The target was a nuclear transport factor 2 family protein from Bacteroidota, possibly a single domain of a longer chain. Its site comprised a strand and loop running from Ile35 to Ile42, a helical face bearing Gln46, Glu49, Val50, Met53 and Leu54, the loop around Gln57, and neighbouring residues including Tyr90 and Leu121.

The target sequence was: MATNTHLLKKISEEFAKGNLEFSRDYLADDVKWSILGNDTIIGKEQVLEVSKMLQLQSFPVITIKNVVSEGDFVIVESTGEAKTKNGKPYNQTYCDVFWFNNENLQEITTYLDTVLIKEALADS

The starting binder, a nanobody, was: QVQLQESGGGLVQSGGSLRLSCAASRNDARIYEMGWYRQAPGNQRELVASINMLGFTKYVDSVKGRFTISRDIAENTVYLQMNSLNPEDTAVYYCKGLILYREKLNHYWGKGTQVTVSS

Structure prediction before any mutation:
């Protein structure tokens, strides 16, 4: 099957920005999301719930920096802006690797700055 | 399996304080979010406060400034400090966790602890 690069990039960008109503229809039922060190989350509803919590509730402003695609892979580099409970800036950077089976998002791997997470937990 | 156990409920006079605790039974479980919900007789269960794994908190408007949610990561425990209590805070308080254990992410509920605020 021919790869629809534009659609795959759109799905990836919308997921990275937290637009879950757009992305929901493209998640495989058994999608895998590897984040936060070696955490692996399996399942469409579980991925949506964690994405809502980590992205929308924690980082209301997410900016796409770069999007690169090759074959069934899309890589999105982005930043998330937030503040800790003490009002200090908390700005995260992301690299998300998306792998598609046709037009279904099947695997997501997120790389991020774990030192920033450790510091945010210390303020809580 | 993962179990949540609440403690710290009881009877208190209006204006008083209570501190609720919710402990997860497994120290190898990864807690993504913990929250407190309450249910008064005849009402639906409502969110009171939550804290996620990044330390971000949410509160229902009626408790802002009076209640504080916090966590002890080492003890896998979440606390709700409730100050300036009034009779409208009377309810059964439940903790709810979004917890990753053995590669499965699930919601877990505690059994609840009664909080009664007398006039």
């Amino acid at each position: 099957m021919a790869t629809n690069t534009h659609l795959l990039k759109k799905i990836s960008e919308e997921f990275a920005k937290g637009n879950l109503e757009f992305s929901r229809d493209y998640l495989a039922d058994d999608v895998k999301w590897s984040i936060l060190g070696n955490d692996t989350i399996i399942g469409k509803e579980q991925v949506l719930e964690v994405s809502k919590m980590l992205q929308l509730q924690s980082f209301p402003v997410i900016t796409i920096k770069n999007v690169v695609s090759e074959g069934d892979f899309v890589i999105v580099e982005s930043t998330g802006e937030a503040k800790t409970k003490n009002g200090k800036p908390y700005n995260q950077t992301y690299c998300d690797v998306f792998w598609f089976n046709n037009e279904n998002l099947q695997e997501i791997t997120t790389y991020l700055d774990t030192v920033l997470i450790k510091e945010a937990l210390a303020d809580s | 399996q993962v179990q949540l156990q609440e403690s710290g409920g009881g009877l208190v006079q209006s204006g008083g304080s209570l501190r609720l605790s919710c402990a997860a039974s497994r120290n190898d479980a990864r807690i993504y979010e913990m929250g407190w919900y309450r249910q008064a007789p005849g009402n639906q269960r409502e969110l009171v406060a939550s804290i996620n794994m990044l330390g971000f908190t949410k509160y229902v408007d009626s408790v802002k400034g009076r209640f504080t949610i916090s966590r002890d990561i080492a003890e896998n425990t979440v606390y709700l400090q409730m100050n300036s209590l009034n009779p409208e805070d009377t309810a059964v308080y439940y903790c709810k966790g979004l917890i990753l254990y053995r590669e499965k992410l699930n919601h877990y509920w505690g059994k609840g602890t009664q909080v009664t605020v007398s006039s």

Residues are numbered sequentially along each chain, not by an antibody scheme, and belong to the binder unless assigned to the target. All structures and binding changes described here were computed, and none was measured. Each mutant was made from, and compared with, the parent sequence, meaning the best design up to that point.

The first mutant combined Tyr32→Pro in CDR1 with Leu105→Asp in CDR3. Tyr32 had hydrogen-bonded to target Asp39 and packed against target Ile41, Val50 and Met53, while Leu105 lay on target Gln46. Predicted affinity fell sharply, and no reliable binding pose emerged. Proline probably could not cover the ring's hydrophobic patch, although the new charge may also have hurt.

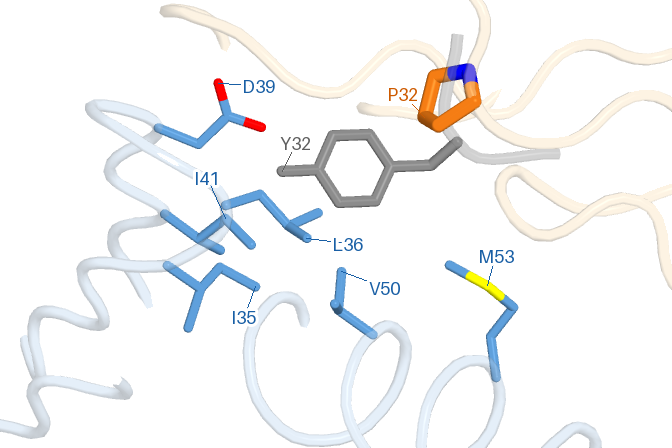
Tyr32→Pro is overlaid on the parent pose near target Asp39, Ile41, Val50 and Met53, with the old side chain gray, the new one orange and target residues blue. In every panel, a dashed line is a polar contact in that particular model; the text counts only contacts that most of the models share.

In CDR2, Leu54→Phe, Gly55→Tyr and Phe56→Asn came together. Leu54 had packed on target Leu54 and Ile117, Gly55 had grazed target Leu121 and Ser124, and Phe56 had met target Ser58, Ala82 and Tyr90. Computed binding was essentially unchanged, so the parent stayed. In a shifted pose, Phe54 met target Leu54 and Gln57, and Tyr55 rested on target Leu121 and Ser124, perhaps compensating for how little Asn56 touched.

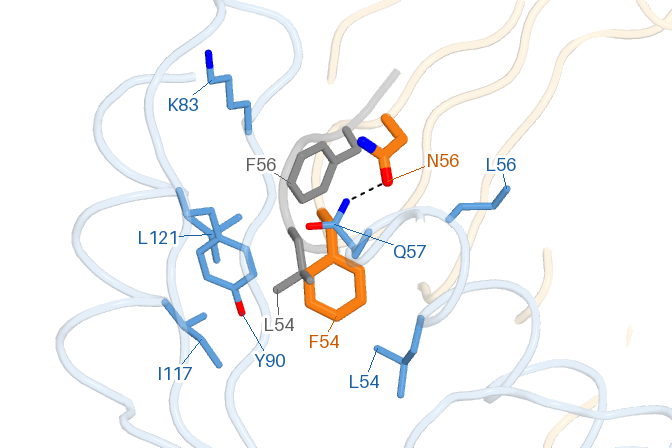
Leu54→Phe and Phe56→Asn are shown with target Leu54, Gln57, Tyr90 and Ile117.

Tyr32→Leu replaced the ring on the target's Ile41–Val50 patch, while Gly55→Phe enlarged a residue that only skimmed target Leu121. The mutant scored far below the parent in predicted affinity and could not be placed with confidence. Hydrophobicity alone may not suffice at position 32, though Phe55 could share the blame.

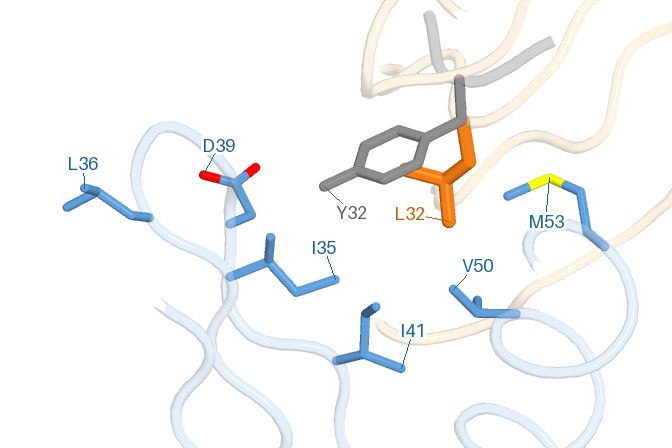
Tyr32→Leu is shown beside target Asp39, Ile41, Val50 and Met53.

Tyr32→Asp altered the same ring, accompanied by Glu103→Gly at a CDR3 residue that brushed target Thr40. Computed binding went down steeply, leaving the pose uncertain. Aspartate would bring negative charge to a nonpolar patch beside target Asp39, a plausible double penalty.

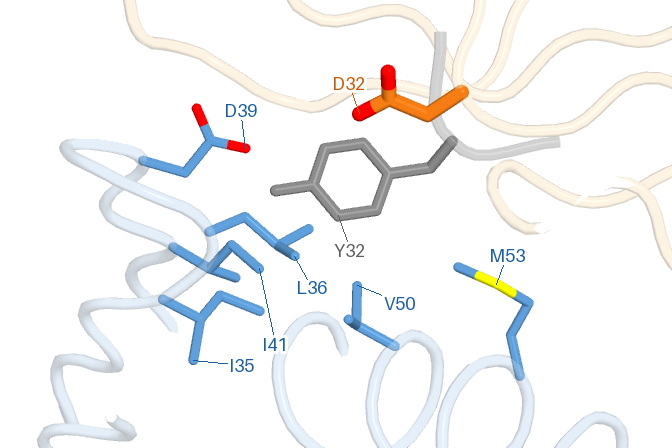
Tyr32→Asp is overlaid on the parent pose near target Asp39, Ile41 and Val50.

Met53→Gln changed a CDR2 side chain that lay against target Leu36 and Leu54, and Glu103→Met changed the one near target Thr40. Predicted affinity was much lower, with no dependable pose. Burying a polar amide between leucines was a likely cost, although the changes were not separated.

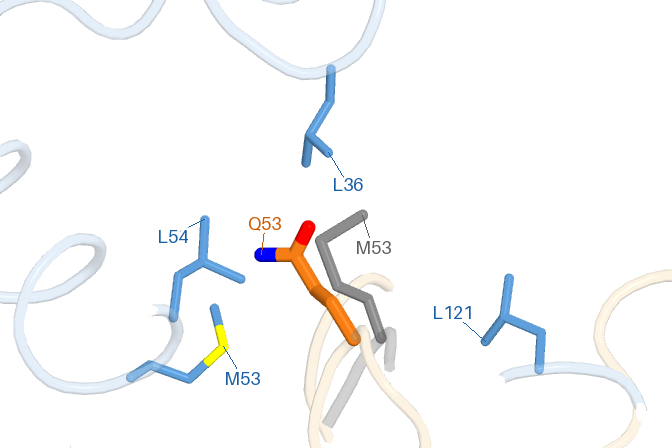
Met53→Gln is overlaid on the parent pose near target Leu36 and Leu54.

Tyr32→Arg and Leu105→Asn exchanged the residues on the target's Ile41–Val50 patch and Gln46, respectively. Predicted affinity dropped far below that of the parent, and the complex was poorly defined. Any attraction between arginine and target Asp39 apparently failed to repay the lost nonpolar packing.

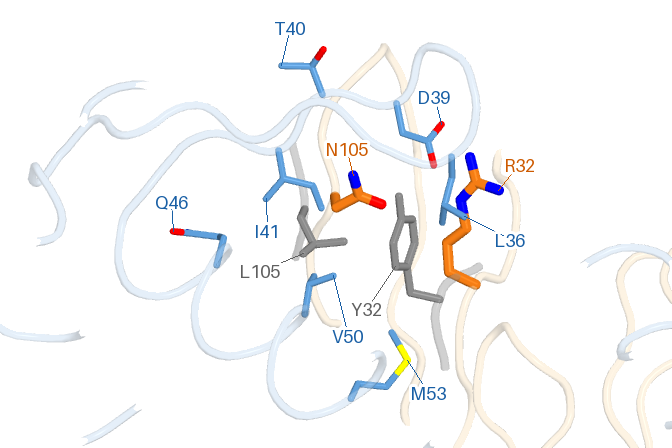
Tyr32→Arg and Leu105→Asn are overlaid on the parent pose near target Asp39, Ile41 and Gln46.

Leu98→Phe and Leu100→Met altered CDR3 leucines that had rested on target Glu49 and Asp39, respectively. Computed binding held level, and neither change was kept. Phe98 added contact with target Val50, whereas Met100 merely brushed target Thr40 and Ile41, so gain and loss may have cancelled.

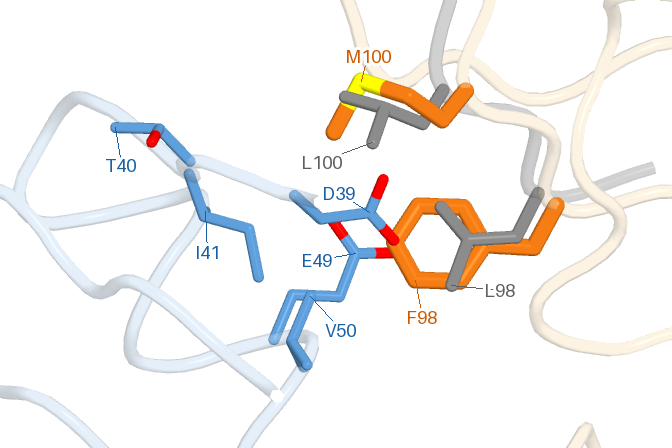
Leu98→Phe and Leu100→Met are shown with target Asp39, Ile41, Glu49 and Val50.

Another mutant carried Arg30→Lys, Phe56→Gln and Leu105→Val. Arg30 in CDR1 had formed a salt bridge with target Asp39, Phe56 had packed near target Tyr90, and Leu105 on target Gln46. Predicted affinity was lower, and no convincing pose was found. Unlike the Asn56 mutant, this one lost the ring without gaining another nearby, which may have mattered.

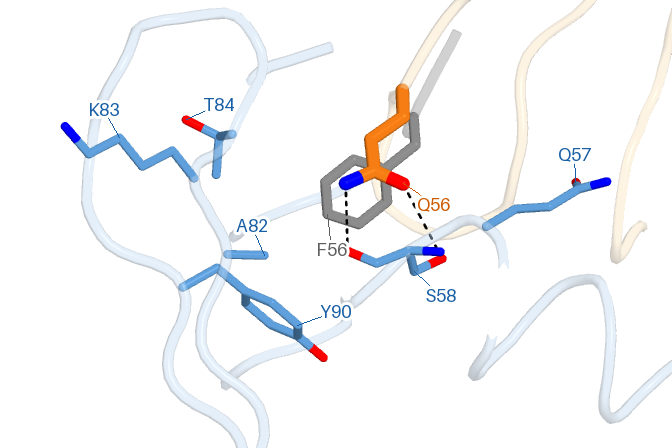
Phe56→Gln is shown with target Ser58, Ala82 and Tyr90.

Tyr32→Phe removed the hydroxyl from the residue bonded to target Asp39, Met53→Phe put a ring where methionine had met the target's leucines, and Lys58→Asp reversed a CDR2 charge lightly touching target Gln57. The mutant scored about even with the parent in predicted affinity and was set aside. Phe32 still covered target Ile41 and Val50, Phe53 reached target Ile35, Asn38 and Met53, and Asp58 made no lasting contact. The hydrogen bond from position 32 thus seemed dispensable.

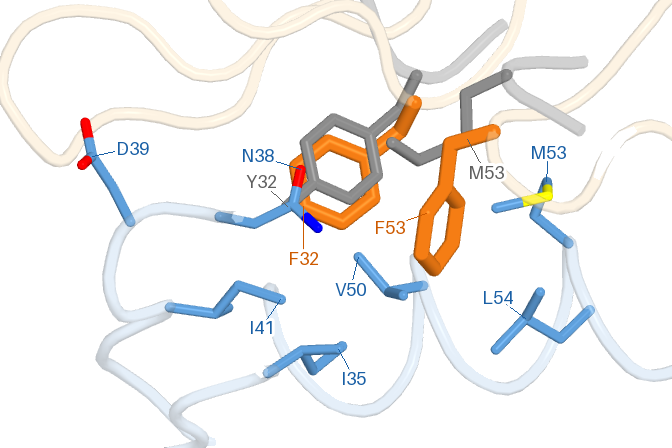
Tyr32→Phe and Met53→Phe are shown with target Ile35, Asn38, Ile41, Val50 and Met53.

Tyr32→Phe, at the ring beside target Asp39, was also paired with Tyr59→Phe, at a CDR2 residue without steady target contact. Predicted affinity rose, and this mutant became the parent sequence. Phe32 stayed on target Ile41 and Val50, and Phe59 met target Lys85. Ile51 now packed on target Leu121, and hydrogen bonds joined Glu33 to target Gln57 and the Leu54 backbone to target Tyr90. Both bonds had also appeared in the preceding mutant without a net gain, so they were probably not the whole explanation.

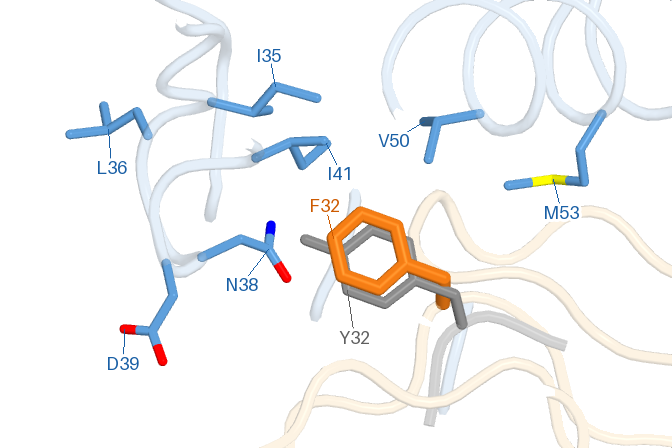
Tyr32→Phe is shown with target Asp39, Ile41, Val50 and Met53.

Glu33→Tyr and His107→Arg replaced hydrogen-bonding residues: Glu33 in CDR1 had bonded to target Gln57 while lying on target Met53, and His107 in CDR3 had bonded to target Glu49. Computed binding went down markedly, without a trustworthy pose. Arginine could in principle pair with glutamate, so a bulky ring displacing the Glu33 bond was the more obvious suspect.

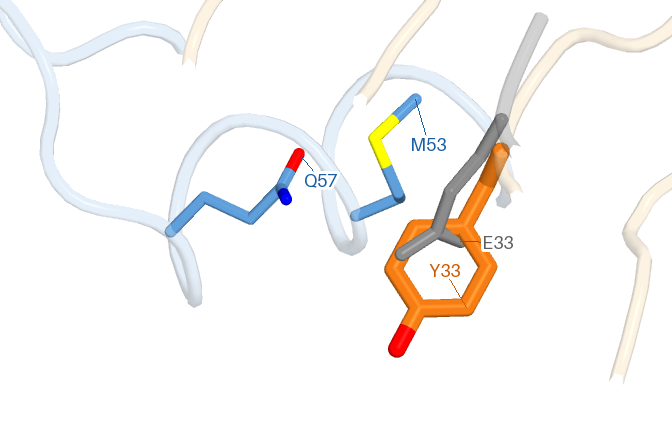
Glu33→Tyr is shown with target Met53 and Gln57.

Leu98→Trp enlarged the residue on target Glu49, and Lys104→Ser shortened a CDR3 residue grazing target Gln46. Predicted affinity was far lower and the binder's placement uncertain. Since phenylalanine had been tolerated at position 98, tryptophan may have exceeded the available room.

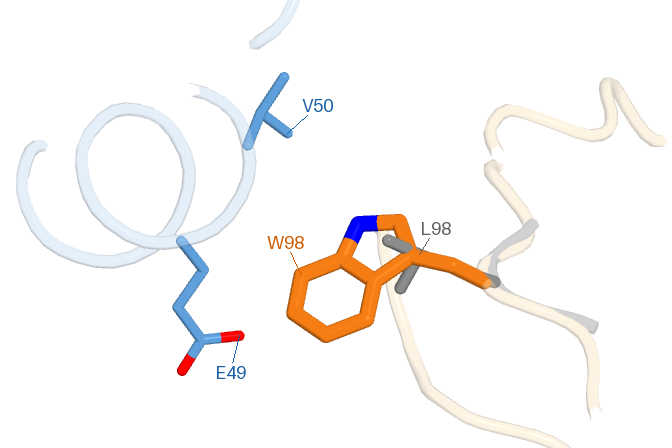
Leu98→Trp is shown with target Glu49 and Val50.

Arg30→Gln and Lys58→Gln each removed a positive charge. In this parent, Arg30 only packed against target Asp39, and Lys58 had no persistent contact. Computed binding went up, and both changes were carried forward. Gln30 hydrogen-bonded to target Asn38 and the target Asp39 backbone, Gln58 bonded to the target Leu56 backbone, and Asn52 gained a bond to target Gln57. Neutral amides, which both donate and accept hydrogen bonds, seemed well matched to these exposed polar groups.

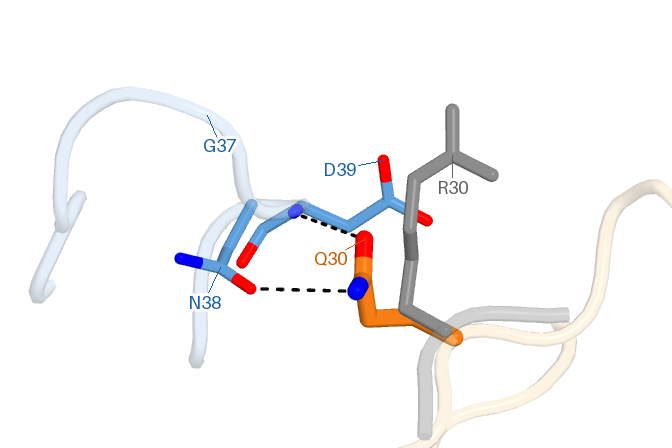
Arg30→Gln is shown with target Gly37, Asn38 and Asp39.

Gln30→Asn shortened the amide bonded to the target's Asn38–Asp39 loop. With it came Met53→Phe, at a residue now lying on target Met53 and Leu54, and His107→Tyr, at one now scarcely reaching target Glu49. The mutant scored above the parent in predicted affinity and replaced it. Asn30 preserved the loop hydrogen bonds, Phe53 extended its packing to target Ile35 and Asn38, and Tyr107 bonded to target Glu49. Fuller packing and longer reach may both have helped, but Phe53 had earlier brought no net gain with other partners.

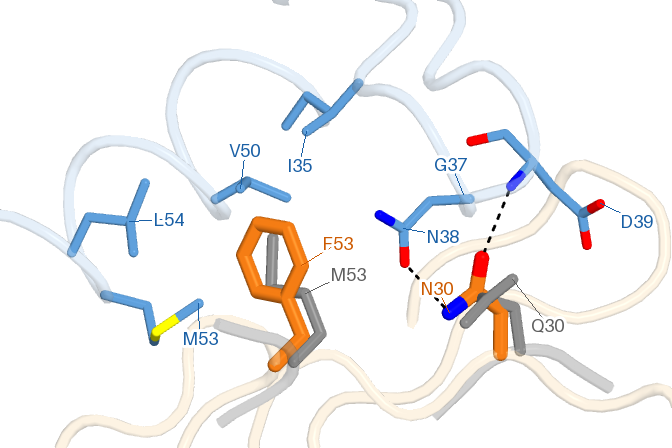
Met53→Phe and Gln30→Asn are shown with target Ile35, Asn38, Asp39, Met53 and Leu54.

Asn30→Arg, Glu33→Leu and Asn52→Phe replaced the residue bonded to target Asn38 and those bonded to target Gln57. Predicted affinity fell heavily. The binder adopted a different pose, with Arg30 on target Leu121, Leu33 on target Met53, and Phe52 against target Leu54, Gln57 and Phe59. Packing apparently could not substitute for the hydrogen bonds that had oriented the loops.

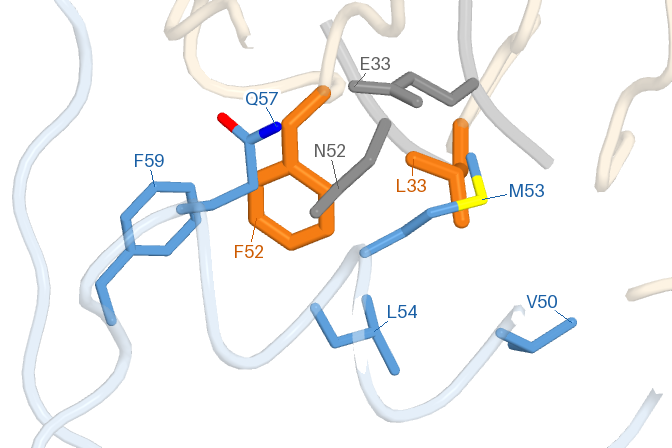
Asn52→Phe and Glu33→Leu are shown with target Met53, Leu54, Gln57 and Phe59.

Glu33→Asn shortened the partner of target Gln57, and Met34→Leu changed a CDR1 neighbour with no stable target contact. Computed binding went down. In an altered pose, Asn33 bonded instead to the backbone of target Met53, and Leu34 grazed target Leu56. Glutamate's length and charge may both have mattered for engaging target Gln57.

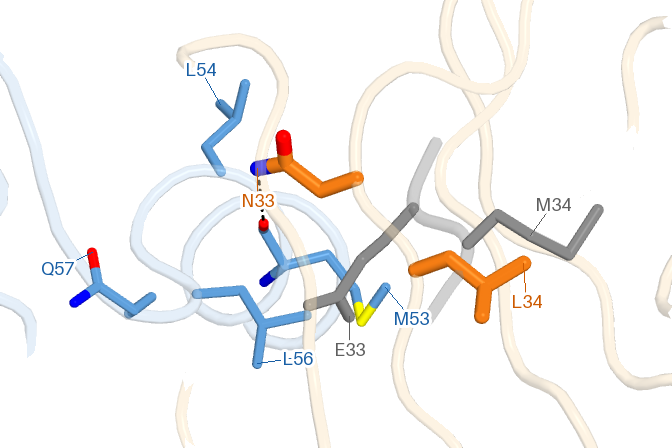
Glu33→Asn and Met34→Leu are shown with target Met53, Leu56 and Gln57.

Phe32→Trp enlarged the ring on target Asn38, Ile41 and Val50, while Leu54→Ile altered a residue that packed on target Leu54 and bonded through its backbone to target Tyr90. Predicted affinity was much lower, and no credible pose remained. The indole may have been too large, or isoleucine's branching may have disturbed the backbone.

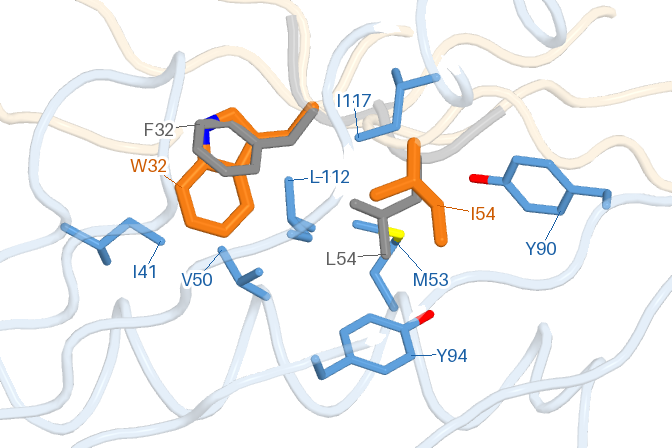
Phe32→Trp and Leu54→Ile are overlaid on the parent pose near target Ile41, Val50 and Tyr90.

Asn52→Thr replaced an amide bonded to target Gln57, and Leu100→Ala trimmed a side chain lying on target Asp39 and Ile41. The mutant scored far below the parent in predicted affinity. Thr52 still packed on target Gln57 but no longer bonded to it, Ala100 only skimmed target Gln46, and Asn30 lost its hold on the target's Asn38 loop. The changes seemed to loosen both sides of the site.

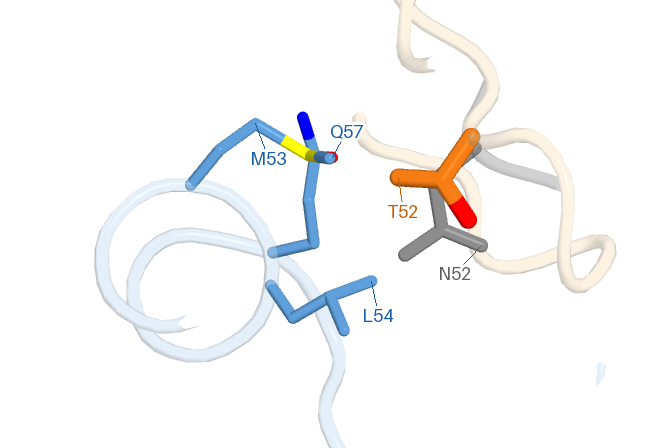
Asn52→Thr is shown with target Met53, Leu54 and Gln57.

The best design overall was therefore the mutant that introduced Asn30, Phe53 and Tyr107, having inherited Phe32, Gln58 and Phe59. Its predicted affinity was far higher than that of the starting nanobody, and its interface was modelled with confidence.

Its sequence was: QVQLQESGGGLVQSGGSLRLSCAASRNDANIFEMGWYRQAPGNQRELVASINFLGFTQFVDSVKGRFTISRDIAENTVYLQMNSLNPEDTAVYYCKGLILYREKLNYYWGKGTQVTVSS

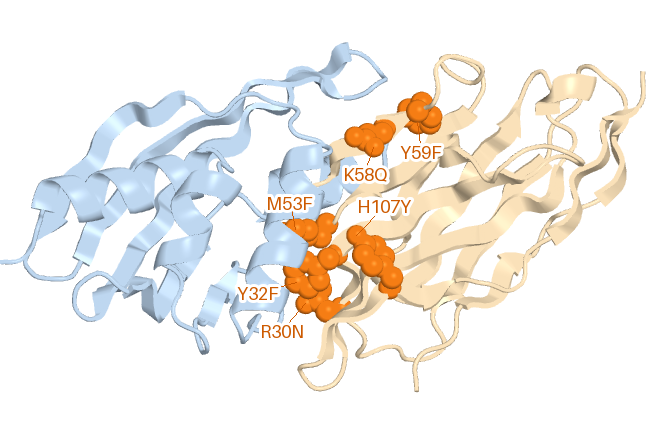
The final complex is shown with the target pale blue, the binder pale orange and side chains that differ from the start as orange spheres.

The predictions favored a hydrophobic centre bordered by hydrogen bonds, although changes always came in groups and individual roles remained inferences. The centre called for phenylalanine or tyrosine at position 32, over target Ile41 and Val50, and phenylalanine or methionine at 53, against target Leu54. The best design extended this packing with Phe56 on target Tyr90, Phe59 on target Lys85, and leucines at 54, 98, 100 and 105. At the border, the predictions favored a neutral amide at 30 for the target's Asn38 loop, Glu33, Asn52 and Gln58 around target Gln57, and Tyr107 for target Glu49. They argued against non-aromatic residues at 32, tryptophan at 32 or 98, glutamine at 53, shortening Leu100 or Leu105, and any replacement at 33 or 52 that gave up the hydrogen bond to target Gln57.